The target is a chitinase N-terminal domain-containing protein from the Terrabacteria group.

Target sequence: MLTVNVTDAAPAKAILSHDNWDKDGNFTISMNMWWGTNGESYRLYENGTLIDMQTLTARTPQAQSAATLISNKPVGTYTYRAELVNYAGVTSSASITVSVTK

Starting binder sequence: DDPEMLANMVTFAKGVLEQMGPDDPAADAFVERLKEMVKRGASRRELIRAFKDFAAKNPKYQFAYEPFYAEFG

This is the structural model for those sequences.
Amino acid sequence: MLTVNVTDAAPAKAILSHDNWDKDGNFTISMNMWWGTNGESYRLYENGTLIDMQTLTARTPQAQSAATLISNKPVGTYTYRAELVNYAGVTSSASITVSVTK
Amino acid sequence: DDPEMLANMVTFAKGVLEQMGPDDPAADAFVERLKEMVKRGASRRELIRAFKDFAAKNPKYQFAYEPFYAEFG
Repeated sequence: MLTVNVTDAAPAKAILSHDNWDKDGNFTISMNMWWGTNGESYRLYENGTLIDMQTLTARTPQAQSAATLISNKPVGTYTYRAELVNYAGVTSSASITVSVTK
Repeated sequence: DDPEMLANMVTFAKGVLEQMGPDDPAADAFVERLKEMVKRGASRRELIRAFKDFAAKNPKYQFAYEPFYAEFG
């Protein structure tokens, strides 16, 4: 296996998930990147607004994760997108949608 | 099954496969099959089985099933 530890590459694309399946507006957004170029920070956006930032320890290509607790969201639909950031660039996750109905 | 969860499963599957094998047409084709399965009314369990079978047949993705199952299993 050829492994490239490149601190000059933008981070790998992170994956978001959530656990709001009871739809009550109290949930965790989880970010996971299981293999690839690491980020030095994680940014989380809700409907385009930055709502959380966390520092990450970069050990490329080891896994990185972060969690953001979301509480008391009113009924509505919320779109979440994350970014992993290092000095080489910024890599966006795919967006996920979380519905609150209670 | 909750349509939001099924859509999330497809997005998650795409993400984990991209991390382990970027720019792989076989993985891209598999993700499209998952999308089609959801459109045709596949259950959560059926998506899990399909992912398990794909990971078993494609050694590059042998470690992709565990995180998928941990999330949705």

All structures and effects described here come from computational assessment of the interface, not from experiment.

## Variant 1: Glu4Lys

Glu4Lys ranks far lower than the starting design, which serves as the reference. In binder helix 1, Glu4 forms a salt bridge with target Lys23, hydrogen bonds to target Ser99, and lies against target Trp21 and Val98. Lysine reverses the charge and probably repels Lys23, although the variant cannot be reliably positioned on the target.

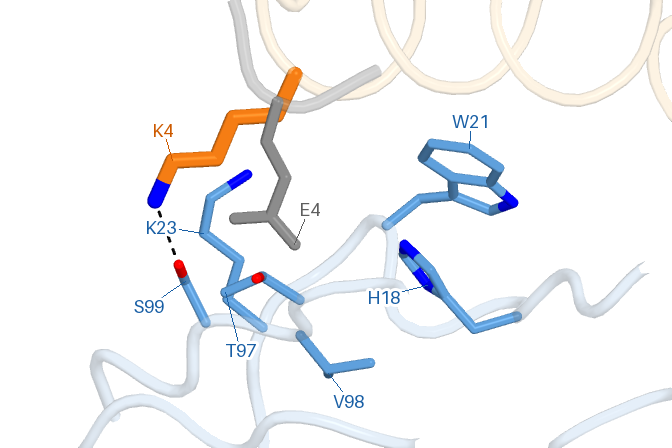
Glu4Lys near target Trp21, Lys23 and Ser99, with the old side chain in gray, the new one in orange and target residues in blue. Only one of the repeated predictions is pictured each time, with dashes for its possible hydrogen bonds; the text goes by what most predictions agree on, which may be fewer bonds.

## Variant 2: Met5Val + Gln19Ile + Glu71Lys

Computed binding goes down sharply with Met5Val + Gln19Ile + Glu71Lys. In the reference, Met5 rests on target Trp21, Gln19 hydrogen bonds to the target backbone, and Glu71 in helix 4 hydrogen bonds to target Ser17. The substitutions respectively shorten a hydrophobic side chain, remove an amide and reverse a charge. No dependable complex emerges, and their effects cannot be separated.

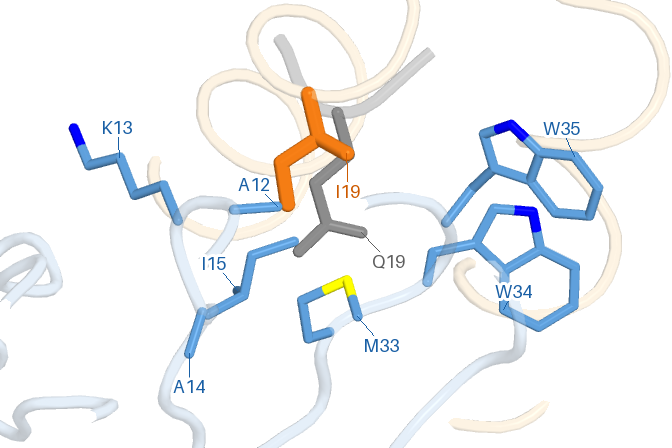
Gln19Ile beside target Lys13, Ile15, Met33 and Trp34.

## Variant 3: Gln19Ser

Gln19Ser is predicted to impair binding severely. From binder helix 1, Gln19 reaches the backbone of target Lys13, Asn32 and Trp34 while fitting against Ile15 and Met33. Serine is also polar, but is probably too short to make these hydrogen bonds, and the binding mode becomes uncertain.

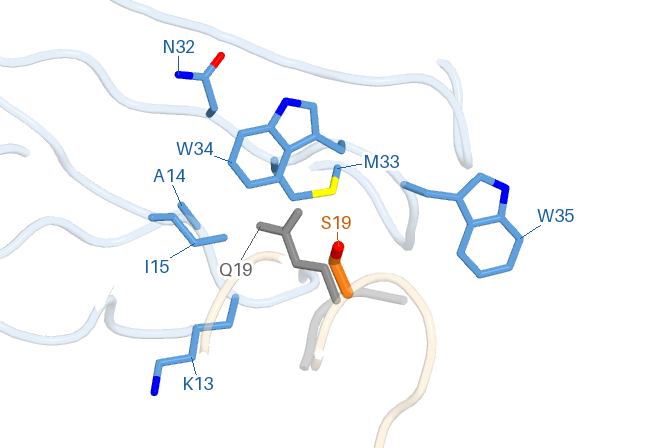
Gln19Ser among target Lys13, Ile15, Asn32 and Trp34.

## Variant 4: Glu4Ser

Glu4Ser is computed to be highly unfavorable, and yields no trustworthy complex. Serine lacks the charge that pairs binder Glu4 with target Lys23, and offers less reach toward target Ser99. Since a neutral residue also fares badly here, repulsion alone is unlikely to explain Glu4Lys: the glutamate's own contacts appear to matter.

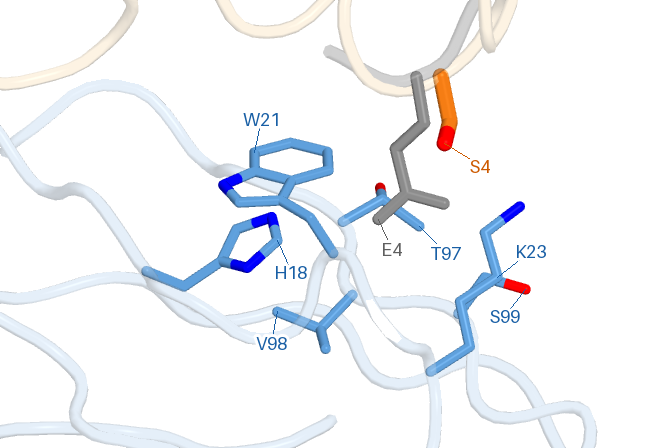
Glu4Ser near target Trp21, Lys23, Val98 and Ser99.

## Variant 5: Asn8Asp

Asn8Asp ranks lower than the reference. Asn8, in binder helix 1, lies against target Trp21, and aspartate keeps this contact while adding a hydrogen bond to target His18. The contacts alone do not explain the decline. One possibility is that partly burying a charge costs more than the new bond returns.

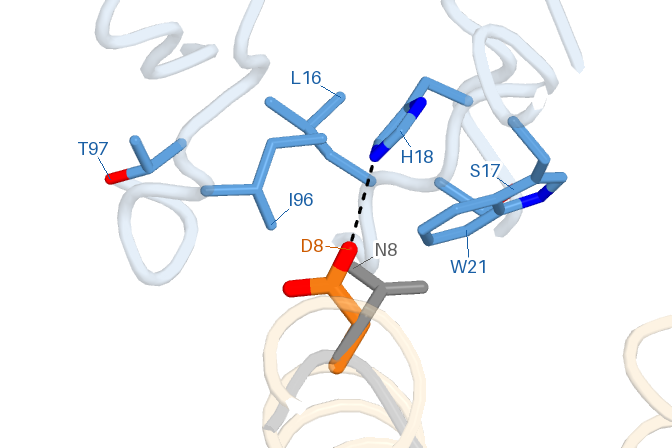
Asn8Asp beside target His18 and Trp21.

## Variant 6: Asn8Met + Val16Trp + Pro67Thr

Together, Asn8Met + Val16Trp + Pro67Thr are predicted to diminish binding greatly. Binder Asn8 meets target Trp21, while Val16 in helix 1 and Pro67 in helix 4 both lean on target Trp34. A bulky tryptophan might crowd that site, but the variant has no well-defined placement, and any of the substitutions could be responsible.

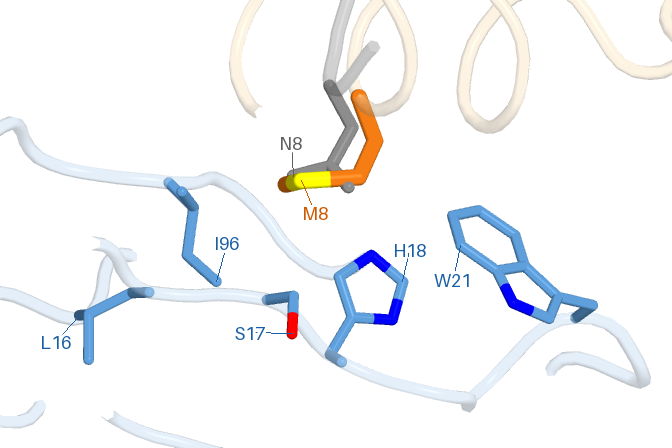
Asn8Met near target Ser17, His18 and Trp21.

## Variant 7: Phe72Tyr

With Phe72Tyr, computed binding goes up. Phe72, in binder helix 4, has no persistent contact with the target, whereas tyrosine grazes target Ser17 and Trp21. The added hydroxyl may suit a partly exposed edge of the interface, though such light contact is an incomplete explanation. Tyr72 is carried forward in the new reference.

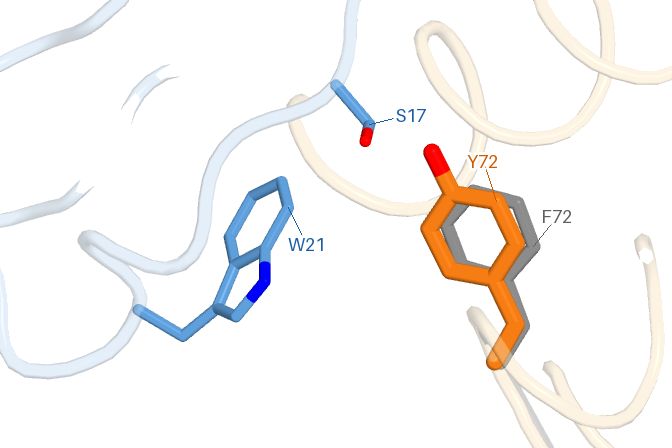
Phe72Tyr with target Ser17 and Trp21.

## Variant 8: Phe12Arg

Phe12Arg ranks far lower than the updated reference. In the middle of binder helix 1, the Phe12 ring sits against target Ile15, Ser17 and Trp34. Arginine would bring a charge onto this largely nonpolar patch and give up the phenyl ring, which plausibly explains why no convincing complex is found.

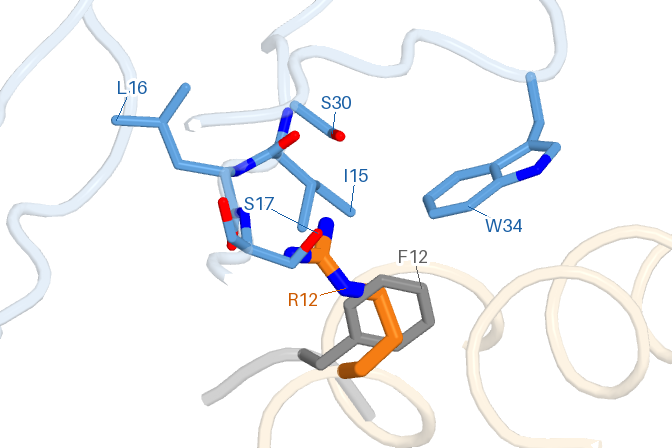
Phe12Arg facing target Ile15, Ser17 and Trp34.

## Variant 9: Phe63Met

Phe63Met is predicted to boost binding substantially. Phe63, in binder helix 4, makes no lasting target contact, and methionine only brushes target Trp35. More changes elsewhere in the binder: Gln19 and Met20 now meet Trp35, and Asn8 gains a hydrogen bond to target His18. The flexible methionine may let helix 1 settle more closely against the target. This variant, with Met63 and Tyr72, becomes the reference.

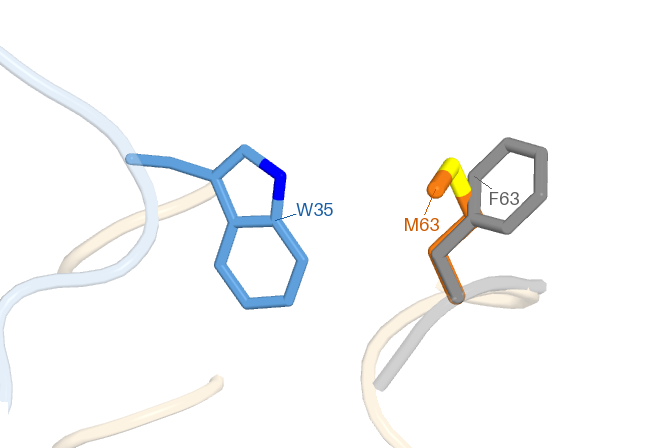
Phe63Met next to target Trp35.

## Variant 10: Tyr69Leu + Glu71Leu + Tyr72Phe

The helix 4 combination Tyr69Leu + Glu71Leu + Tyr72Phe is computed to be strongly unfavorable. Binder Leu71 still touches target Ser17 but cannot hydrogen bond to it as glutamate does. Phe72 trades a faint Ser17 contact for packing against target Trp21, and position 69 engages the target with neither side chain. Farther away, the binder loses the Asn8 bond to target His18, the Glu18 salt bridge to target Lys13 and the Met20 contact with target Trp35, suggesting a broader shift in fit.

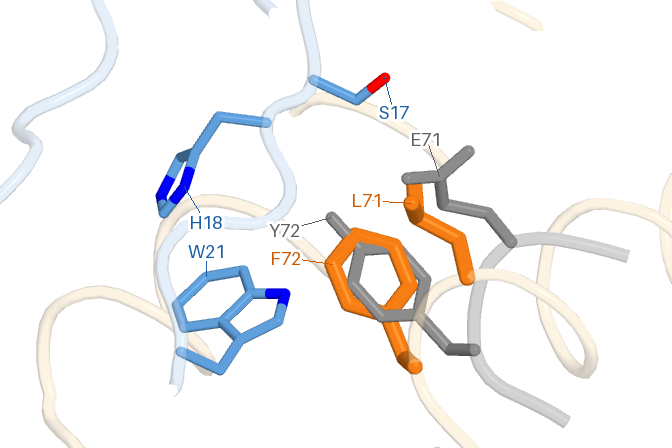
Glu71Leu + Tyr72Phe near target Ser17, His18 and Trp21.

## Variant 11: Gln19Val

Gln19Val sends computed binding steeply down. In the current reference, Gln19 hydrogen bonds to the backbone of target Lys13, Asn32, Trp34 and Trp35, and nestles against Ile15, Met33 and Trp35. Valine's short, branched side chain cannot form hydrogen bonds, a likely reason that the binder's placement is left unresolved.

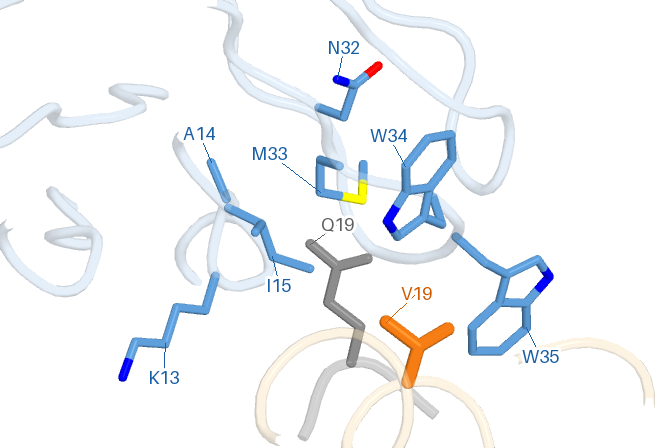
Gln19Val among target Lys13, Asn32, Trp34 and Trp35.

## Variant 12: Phe12Tyr + Glu18Gln + Met63Gln

Phe12Tyr + Glu18Gln + Met63Gln ranks much lower than the reference. Binder Tyr12 stays against target Ile15 and Ser17, but hydrogen bonds to Trp34 instead of packing against it. Neutral Gln18 loses the salt bridge to target Lys13, and Gln63 loses the light contact with target Trp35. Binder Asn8 also releases target His18, while Gln19 gives up its Asn32 bond and Trp35 packing on the target. The new hydrogen bond apparently cannot offset these losses, though no single substitution can be blamed.

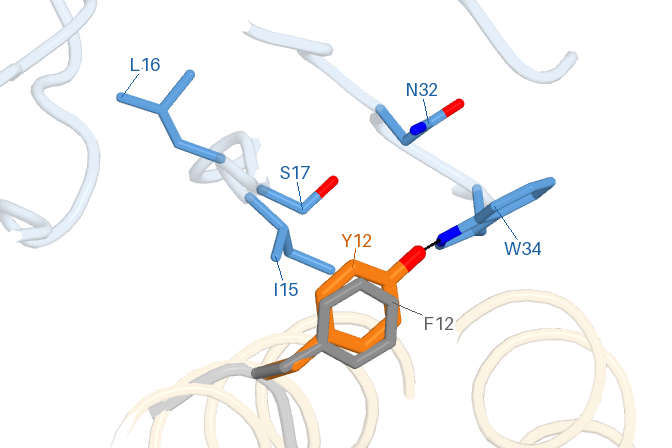
Phe12Tyr beside target Ile15, Ser17 and Trp34.

## Variant 13: Gln19Tyr

Gln19Tyr is predicted to diminish binding drastically, leaving no credible bound arrangement. Tyrosine can hydrogen bond, but its rigid ring probably cannot fit where binder Gln19 meets the target backbone. With serine and valine also disfavored, the site seems to require both the shape and the amide of glutamine.

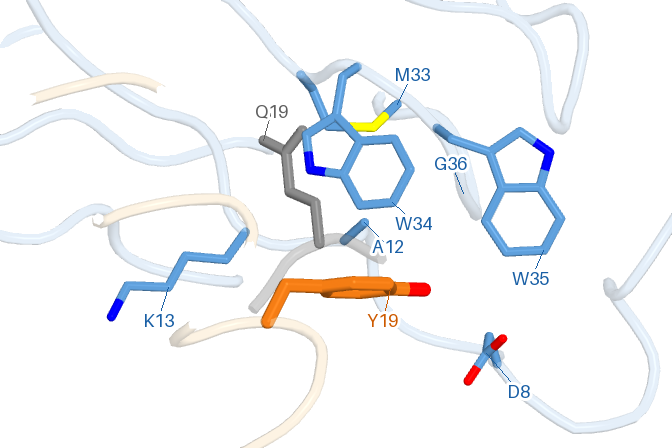
Gln19Tyr near target Lys13, Met33, Trp34 and Trp35.

## Variant 14: Asp2Phe + Met20Tyr + Glu71His

For Asp2Phe + Met20Tyr + Glu71His, computed binding goes far down. Asp2, in the binder's opening loop, forms a salt bridge with target Lys23 that phenylalanine cannot make. The other substitutions put rings where Met20 meets target Trp35 and where Glu71 bonds to target Ser17. The modelled complex is too uncertain to show which change matters most.

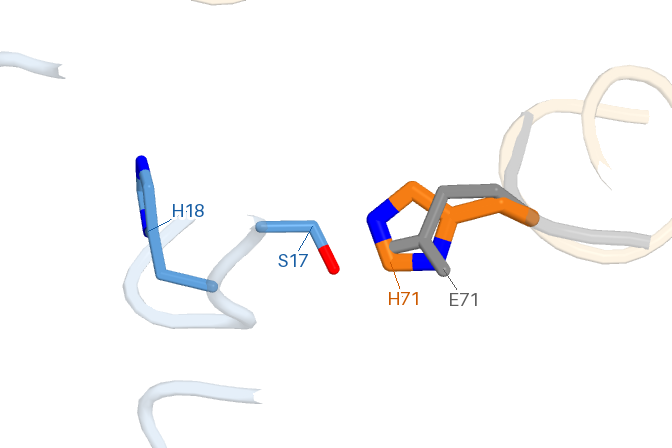
Glu71His near target Ser17 and His18, with the variant superimposed on the reference pose.

## Variant 15: Pro3Glu + Phe30Leu + Pro67Ile

Pro3Glu + Phe30Leu + Pro67Ile is computed to be very unfavorable. Binder positions 3 and 30, in helices 1 and 2, make no consistent target contact before or after. Pro67 touches target Trp34 and Trp35, but isoleucine retains only Trp34. Binder Gln19 also loses its bond to target Lys13 and its packing with Ile15, and binder Asn8 loses its bond to target His18. Altered packing within the binder could contribute as well as the change at the interface.

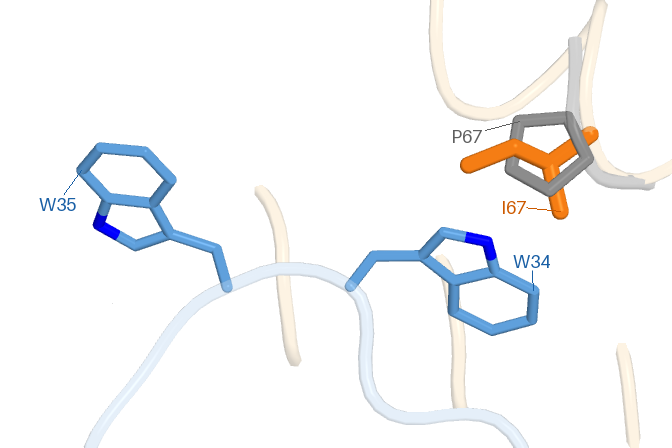
Pro67Ile beside target Trp34 and Trp35.

## Variant 16: Asp1Ser + Val16Leu + Met20Leu

Asp1Ser + Val16Leu + Met20Leu is predicted to improve binding. In helix 1 of the reference, Val16 touches only target Trp35, whereas the longer leucine spans Ile15, Trp34 and Trp35. Binder Leu20 preserves methionine's contact with Trp35, and binder Met63 now packs against that ring too. Position 1 has no stable target contact in either form. Fuller hydrophobic coverage is a plausible cause, although no substitution is tested alone. All three are kept.

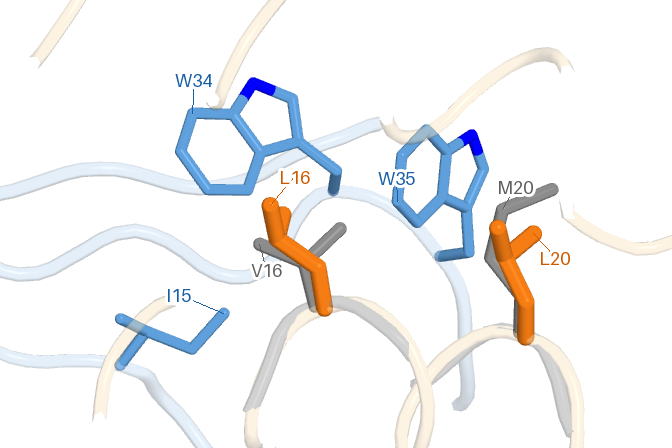
Val16Leu + Met20Leu against target Ile15, Trp34 and Trp35.

## What the target wants from a binder

The best design is variant 16, which carries Asp1Ser + Val16Leu + Met20Leu + Phe63Met + Phe72Tyr. It ranks far higher than the starting design, and its interface is predicted with confidence.

Final binder sequence: SDPEMLANMVTFAKGLLEQLGPDDPAADAFVERLKEMVKRGASRRELIRAFKDFAAKNPKYQMAYEPFYAEYG

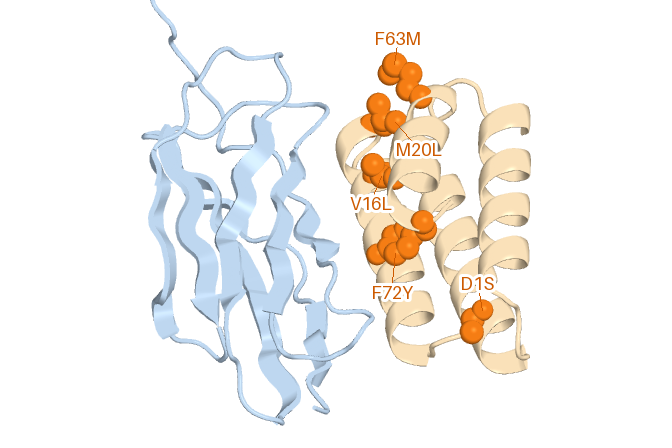
The final complex, with the target in pale blue, the binder in pale orange and side chains that differ from the start as orange spheres.

The predictions favor a binder whose first helix carries polar anchors on either side of a hydrophobic center. Glutamate suits position 4, where it bonds to target Ser99 near Lys23, and glutamine suits position 19, where it reaches the target backbone. Between them, Phe12 covers target Ile15 and Trp34. Around target Trp34 and Trp35, nonpolar side chains without aromatic rings are favored: methionine at 63 and, on evidence from a combined change, leucine at 16 and 20. Tyrosine is preferred to phenylalanine at 72.

The best model also retains binder Asp2 and Glu18 opposite target Lys23 and Lys13, Met5 and Asn8 on target Trp21, Pro67 on target Trp34, and Glu71 at target Ser17. Apart from Asn8, these are changed only in combinations, so their individual importance is less certain. The predictions argue against losing the acid at position 4, replacing glutamine at 19, or introducing charge with aspartate at 8 or arginine at 12.